The target is a DUF2513 domain-containing protein from the Terrabacteria group.

Target sequence: MELKHECVREVLLVIEKEHTLHGTLENAVFENNISEFSNEDIEYCLRLLNNAKYLTAEFTMDGYIVYGMTFEGHSLLDSIRNNTVWEETQDRVKRFGSISIPVLQQLASSISKKLLGLE

Starting minibinder, 85 residues: GELERAEDELVANMIAHFRNAARAKLRRKQRARLQRELAADPGDKGVQQELREVIAQVGQFEAAVVALKPIVDALKRRVAILRGN

Co-folded model of the target and the binder:
């Protein structure tokens, strides 16, 4: 399975929009809000984000539950949410090929500082 | 203070309640699938064992939901009283 960075961004945005402090997010929340990616792509992104500790979740053959983003997950989303920053980040990623989510986060943060005048 | 502690307790119990409810729902889906698989192949010992484990998990999570609901309801009333409502 290829990790699709746009799918990573989309699932984090859905979590931010839909999560309440007391609630949980199951398959339908992501599947109904993200039409550009297959259900398999969505689950793969969630599994990798969970493994890297950007969110907490539970997975089975019959579905999954997302409990919420960690502090690190909020930081990741903040680094990639801005559309201008994100477009520039994706253009630069093409030169490096496949990169990990933590490296993507660092690249997006560096670009954000330059483009948003935070240097 | 007493209000802050009651609010923290309410939040903790609400989180537990909703997490157990979601876990129970997920395991009921799994139970239904395993029941269909077992009906199609009644001698499958792997499915039999997995079904037994899932049935126990459904029971565990449902029992937790049943126990937590009145606790959450009581804490909501206590918080309302402490807020002066």
């Amino acid at each position: 399975m290829e990790l699709k960075h746009e799918c990573v961004r989309e699932v984090l945005l859905v979590i931010e929009k839909e999560h309440t402090l007391h609630g949980t997010l199951e398959n339908a929340v992501f599947e109904n809000n993200i039409s550009e990616f297959s259900n398999e792509d969505i689950e793969y992104c969630l599994r990798l984000l969970n493994n890297a500790k950007y969110l907490t979740a539970e997975f089975t053959m019959d579905g999954y539950i997302v409990y919420g983003m960690t502090f690190e997950g909020h930081s990741l989303l903040d680094s990639i949410r801005n559309n201008t920053v994100w477009e520039e980040t994706q253009d630069r990623v093409k030169r490096f090929g496949s990169i990990s989510i933590p490296v993507l986060q660092q690249l997006a943060s560096s670009i954000s500082k330059k483009l948003l005048g935070l240097e | 203070g007493e209000l802050e502690r009651a609010e923290d307790e309410l939040v903790a119990n609400m989180i537990a309640h909703f997490r157990n409810a979601a876990r129970a729902k997920l395991r009921r889906k799994q139970r239904a699938r395993l029941q269909r698989e077992l009906a199609a192949d009644p001698g499958d010992k792997g499915v039999q064992q997995e079904l037994r484990e899932v049935i126990a998990q459904v029971g565990q999570f449902e029992a937790a939901v049943v126990a937590l609901k009145p606790i959450v309801d009581a804490l909501k009333r206590r918080v309302a009283i402490l807020r002066g409502n």

The site on the target comprises strand residues E58, T60, G63, Y64, I65 and Y67, and loop residues L21 to T24, E26, M61 and D62. The binder meets it with its first helix, where every mutation below lies. All structures and binding outcomes here are computed, not measured. Each mutant is made from and compared with the working design, which begins as the starting sequence and changes only when a mutant outranks it.

What is the expected effect of R19D on binding?

Prediction: Diminished binding. Binder R19 rests against target Y67, whereas the mutant has no reliable pose. A short, negative aspartate is probably a poor partner for that aromatic ring.

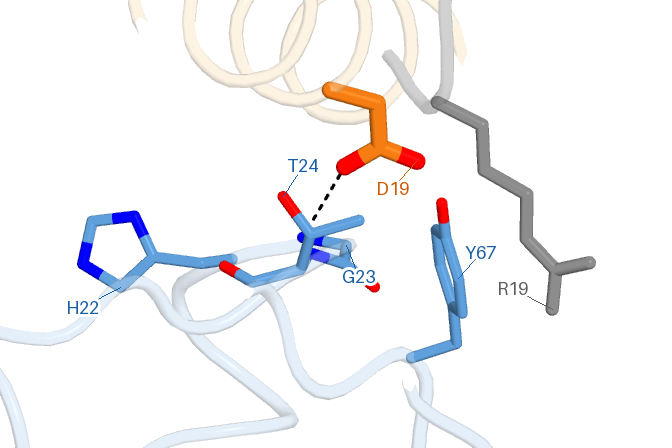
R19D near target H22, G23, T24 and Y67, with the old side chain gray, the new one orange and target residues blue. Here and below, any dashes link polar atoms that lie close in one sampled model; some don't hold up in repeat predictions, and the text doesn't count them.

How should the mutant with M14L and L26F rank against the working design?

Prediction: Below it. Binder M14 touches target H22, and binder L26 fits against target T60, G63 and I65. The mutant cannot be placed confidently. Phenylalanine may crowd the strand surface, but neither mutation is tested alone.

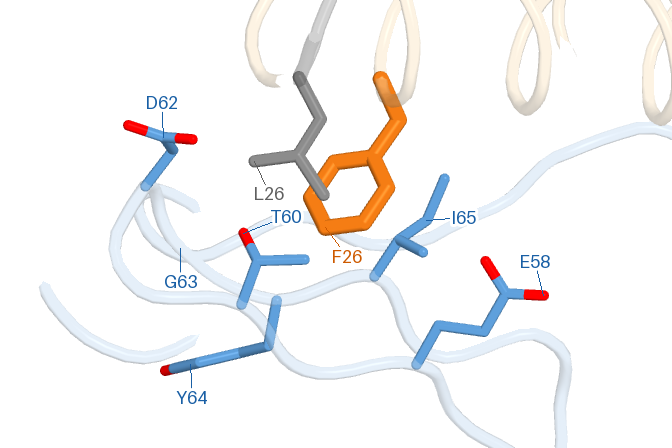
L26F among target E58, T60, D62, G63, Y64 and I65.

What does R19H do to affinity for the target?

Prediction: It leaves affinity about unchanged. Histidine keeps arginine's contact with target Y67 and also reaches target T24. The added contact brings no clear advantage here, so R19 stays.

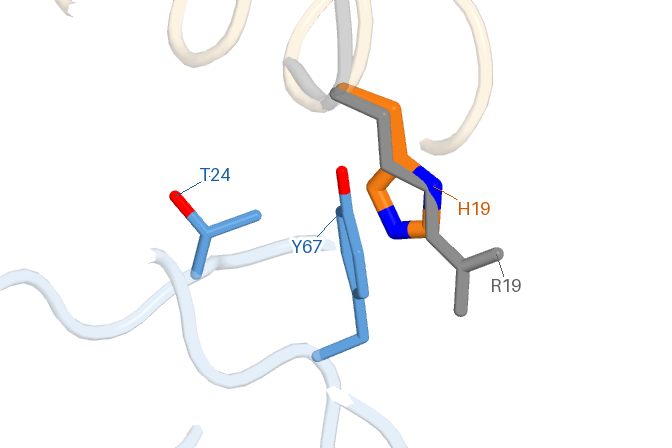
R19H beside target T24 and Y67.

Is binding stronger or weaker with R27L?

Prediction: Weaker. Binder R27 forms a salt bridge with target E58, which uncharged leucine cannot do. That loss is the likely cause, although the mutant's pose is uncertain.

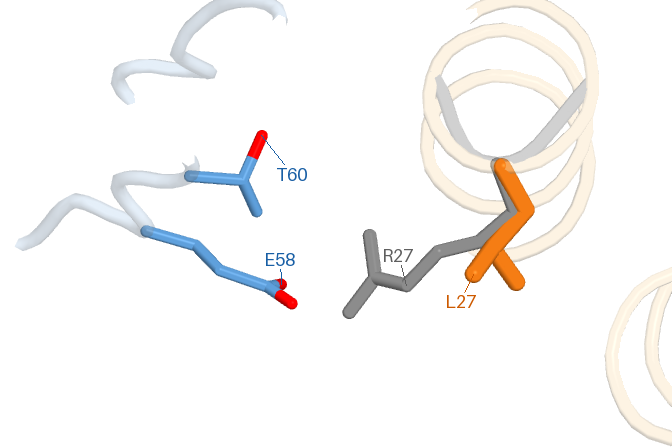
R27L near target E58 and T60.

What effect are R19Y and R33N together expected to have?

Prediction: They diminish binding. Binder R19 meets target Y67, while binder R33 lies against target M61 and D62 and pairs with the latter's charge. No dependable pose emerges for the mutant. Asparagine would forfeit that salt bridge, but the tyrosine could also contribute.

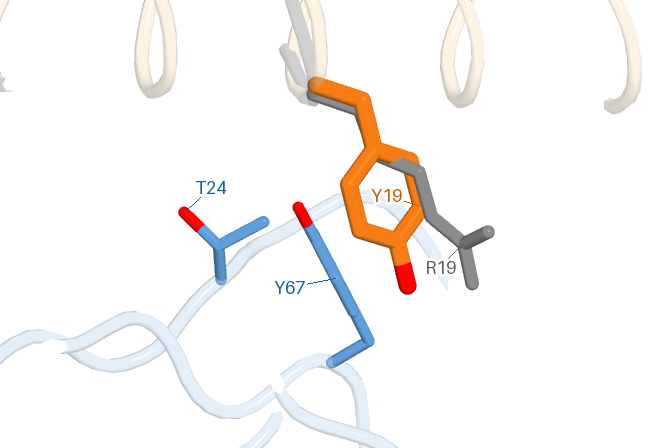
R19Y near target T24 and Y67, with the mutant laid onto the earlier design's pose.

Where does the V11D mutant rank against the working design?

Prediction: Far above it. Valine only touches target H22, while aspartate keeps that contact and adds a hydrogen bond. A carboxylate is a good acceptor for a histidine ring NH, which plausibly explains the gain. Binder I15 also comes against H22, while binder K25 loses its packing against target E26 but keeps the salt bridge. V11D is carried forward.

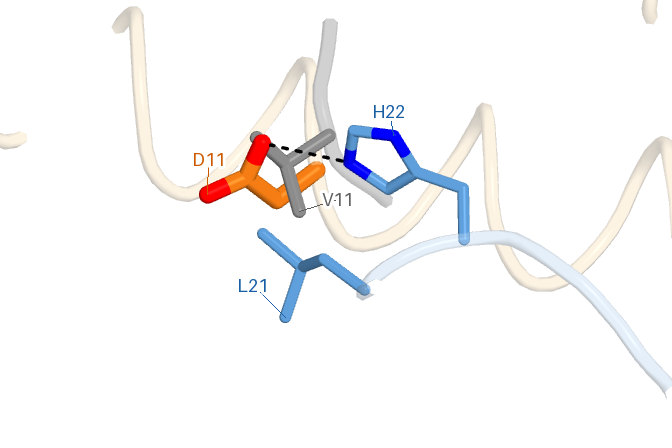
V11D beside target L21 and H22.

How does R23I affect affinity?

Prediction: It lowers affinity. Binder R23 makes a salt bridge to target E58 and a hydrogen bond to target Y67. Isoleucine only grazes these two and target I65, apparently lacking both the reach and the polarity to replace arginine.

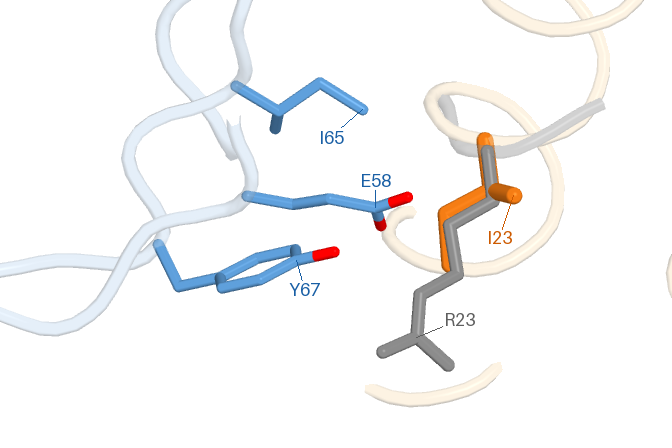
R23I near target E58, I65 and Y67.

With M14I and F18Y together, is binding stronger or weaker?

Prediction: Weaker. Both binder positions lie against target H22 before and after the change, so the contacts do not explain the decline.

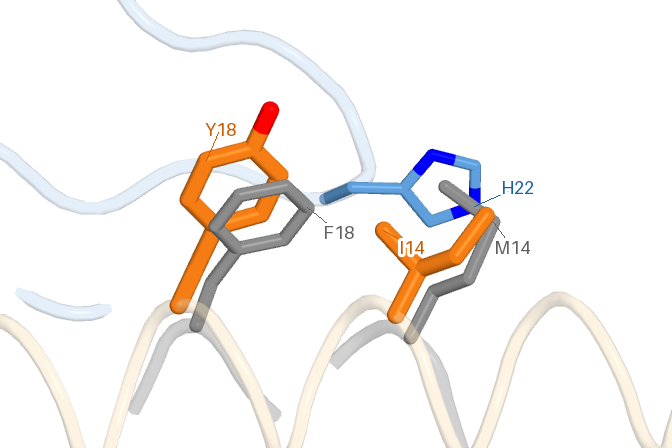
F18Y and M14I around target H22.

What is A22Y expected to do to binding?

Prediction: Diminish it greatly. Binder A22 nestles against target T24 and I65, and the mutant has no trustworthy pose. A space suited to a methyl group probably cannot hold a tyrosine ring without displacing the helix.

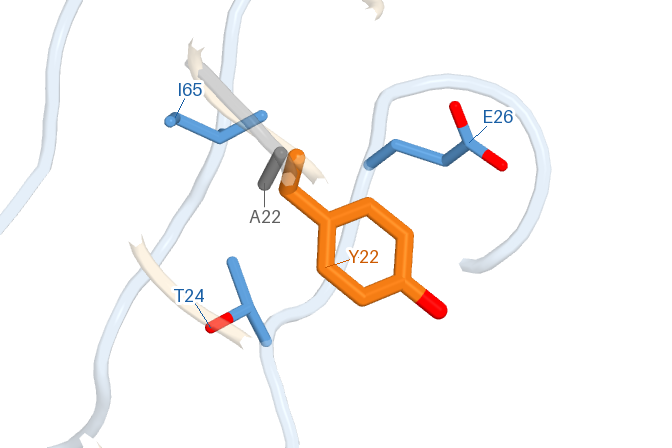
A22Y near target T24, E26 and I65.

How should the M14Y mutant rank against the working design?

Prediction: Below it. Tyrosine contacts target H22 just as methionine does, leaving no evident cause. Flexible methionine may simply fit best, which would agree with the paired mutants containing leucine or isoleucine here.

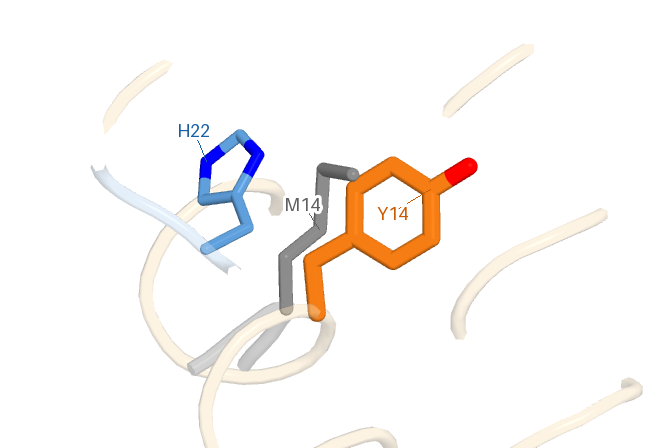
M14Y beside target H22.

What does R19H do to affinity now that the working design carries D11?

Prediction: It raises affinity. As before, histidine touches target T24 as well as Y67, where arginine meets only Y67. Its compact ring may suit this spot, but the contacts do not show why the same mutation is neutral before V11D and helpful after it. A mutation's value can depend on its background. R19H joins the working design.

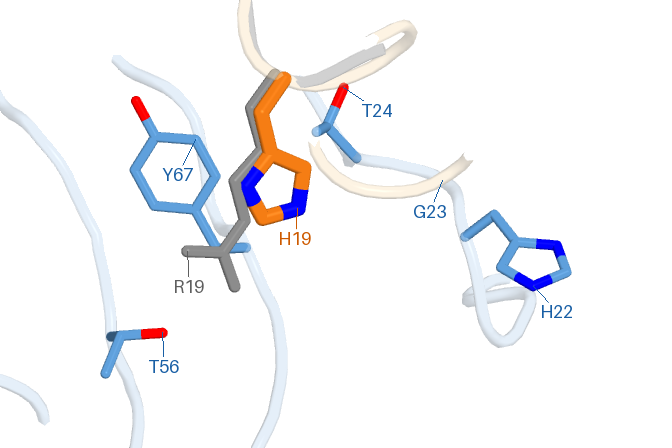
R19H among target H22, G23, T24, T56 and Y67.

Does combining D11K and R27T make binding stronger or weaker?

Prediction: Much weaker. Lysine touches target L21 in place of aspartate's hydrogen bond and packing with target H22. Threonine gives up the salt bridge to target E58 and finds no lasting contact. Both losses probably matter, though their shares cannot be separated.

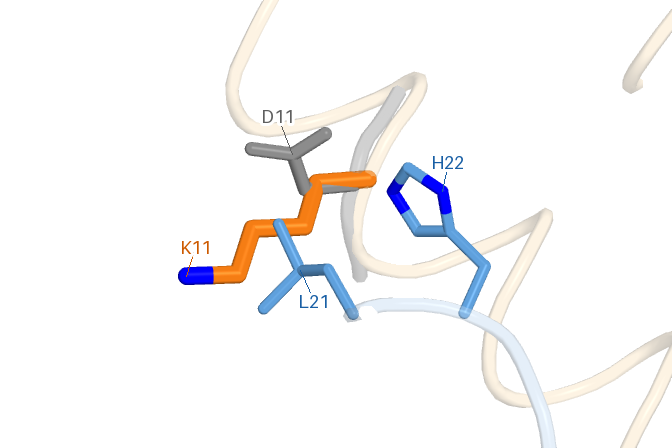
D11K near target L21 and H22.

What is the expected effect of D11Y with A22N?

Prediction: Greatly diminished binding. Binder D11 hydrogen-bonds to target H22, and binder A22 sits against target T24 and I65. The mutant's placement is uncertain. Removing the carboxylate, crowding alanine's space, or both could be responsible.

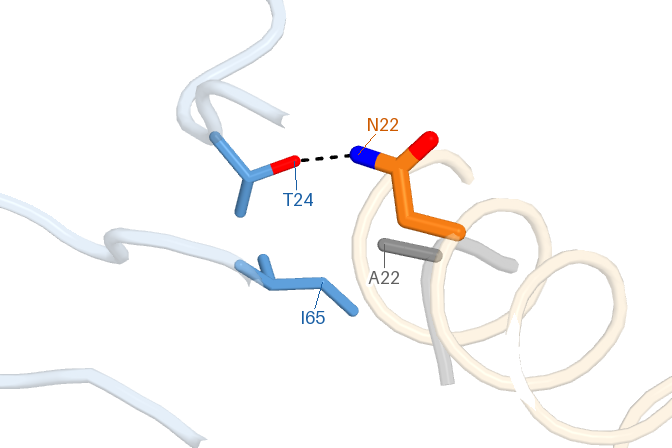
A22N beside target T24 and I65.

Where should the R23Y mutant stand relative to the working design?

Prediction: Far below it. Arginine links to target E58 and Y67, and with tyrosine no convincing pose is found. Like isoleucine, tyrosine lacks the positive charge to pair with E58, and its rigid ring may also be hard to accommodate.

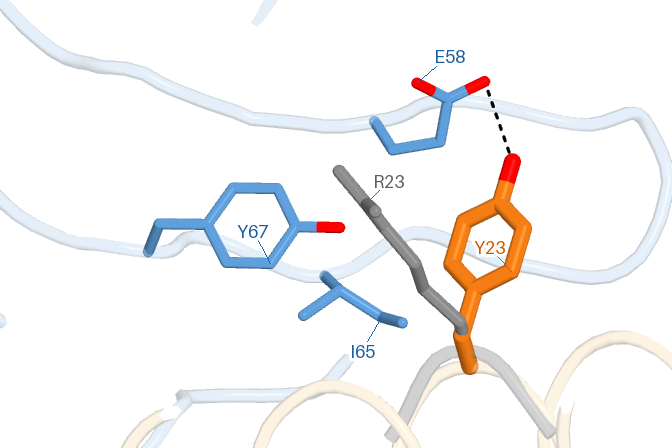
R23Y near target E58, I65 and Y67.

What do F18N and Q30S together do to affinity?

Prediction: They raise it. Asparagine replaces phenylalanine's packing against target H22 with a hydrogen bond to that residue's backbone. Serine hydrogen-bonds to target D62, which glutamine only touches, and binder K29 gains a hydrogen bond to the D62 backbone. Small polar side chains seem to suit these loops, although neither mutation can be credited alone. Both are carried forward.

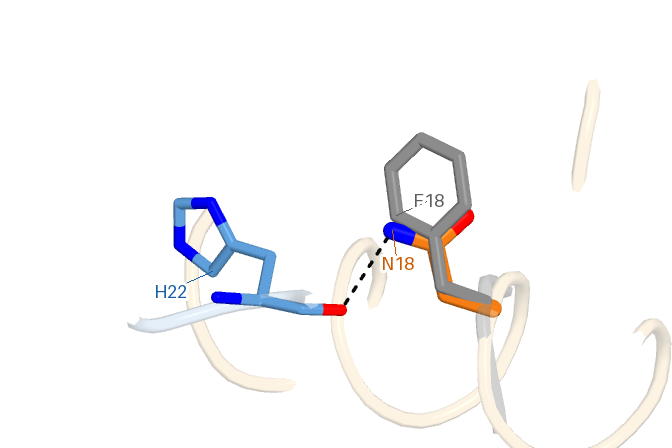
F18N beside target H22.

Is the R27E mutant a stronger or a weaker binder?

Prediction: Weaker. The salt bridge to target E58 disappears, and glutamate merely brushes target T60. Binder R23 gains packing against target E58 and I65, while binder L26 loses contact with target D62. As with leucine, the missing positive charge is the likely cause, perhaps with added repulsion from E58.

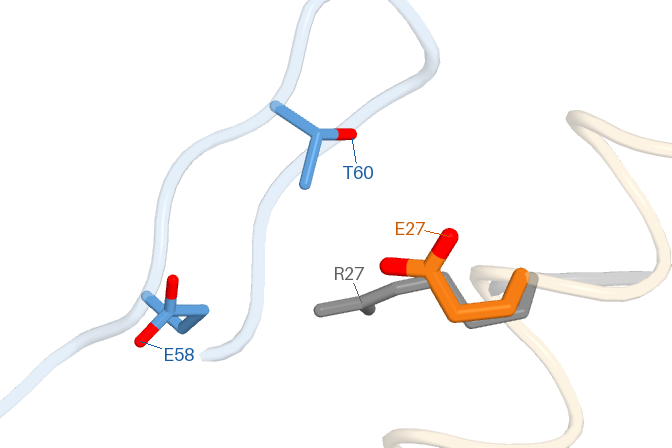
R27E near target E58 and T60.

How are H19I and S30R together expected to affect binding?

Prediction: They diminish it greatly. Isoleucine keeps histidine's contact with target Y67 but not with target T24. Arginine lies against target D62 without serine's hydrogen bond, and binder K29 loses its bond to the D62 backbone. Either mutation may be responsible, and placing a positive charge near an acid clearly does not guarantee a salt bridge.

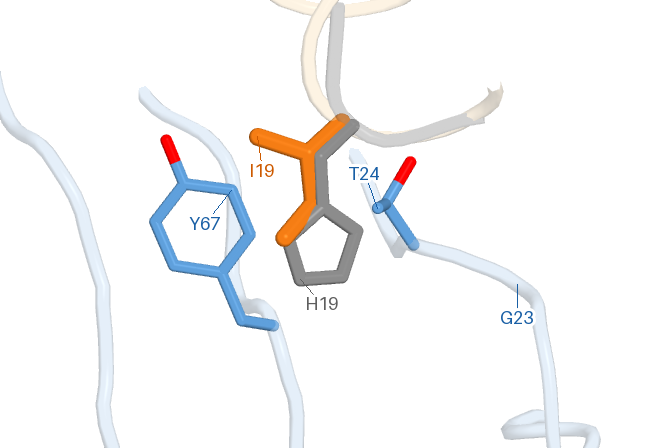
H19I near target G23, T24 and Y67.

How should the mutant with K25H and S30Y rank against the working design?

Prediction: Far below it. Histidine scarcely reaches target E26, with which lysine forms a salt bridge. Tyrosine leans on target M61 instead of hydrogen-bonding to target D62, and D62 also loses its packing with binder L26 and its backbone bond with binder K29. Bulk at binder position 30 may hold this loop away, as the S30R mutant also suggests, but neither case isolates it.

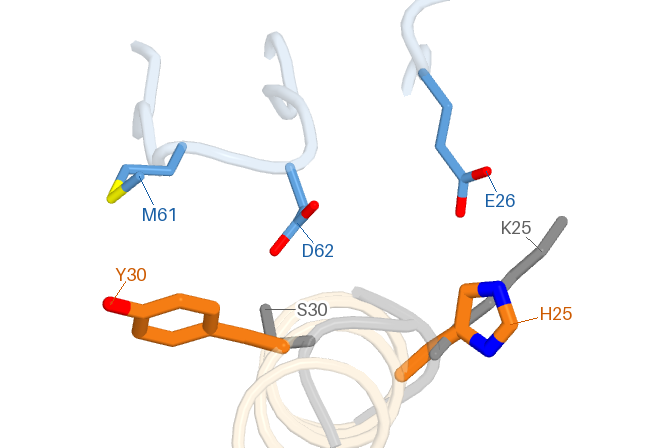
S30Y and K25H near target E26, M61 and D62.

The best design overall carries V11D, F18N, R19H and Q30S. It is predicted to bind far better than the start, and its interface is modelled with confidence.

Final sequence: GELERAEDELDANMIAHNHNAARAKLRRKSRARLQRELAADPGDKGVQQELREVIAQVGQFEAAVVALKPIVDALKRRVAILRGN

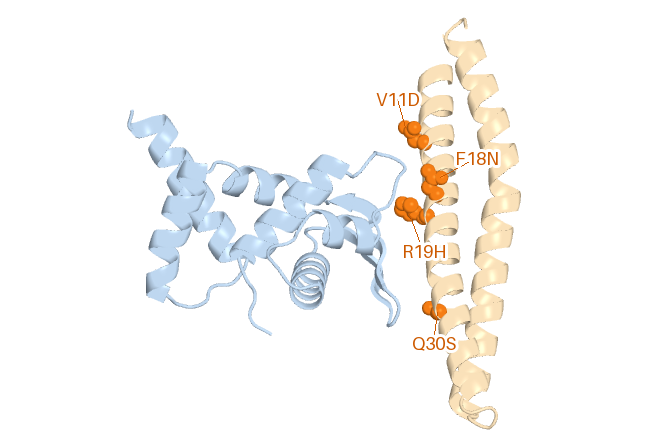
The whole final complex, with the target pale blue, the binder pale orange and side chains that differ from the start as orange spheres.

The predictions favor a helix that offers hydrogen bonds to the loops at both ends of the site. Around target H22, they favor aspartate at binder position 11, supported by packing from binder M14 and I15 and a hydrogen bond from binder N18 to the target backbone. At target D62, they favor a small polar serine at binder position 30, flanked by K29 and R33. The evidence for N18 and S30 applies to them as a pair.

In the middle, the preferred binder has H19 against target T24 and Y67, a small A22 against target T24 and I65, and L26 on the strand surface. Positive side chains meet the target's acids: binder R23 and R27 pair with target E58, binder K25 with target E26, and binder R33 with target D62.

The predictions disfavor replacing either arginine facing target E58, or placing aspartate at binder position 19 or tyrosine at 14 or 22. Paired mutants also argue, less directly, against bulky residues at binder positions 26 and 30 and against giving up binder D11, K25 or R33.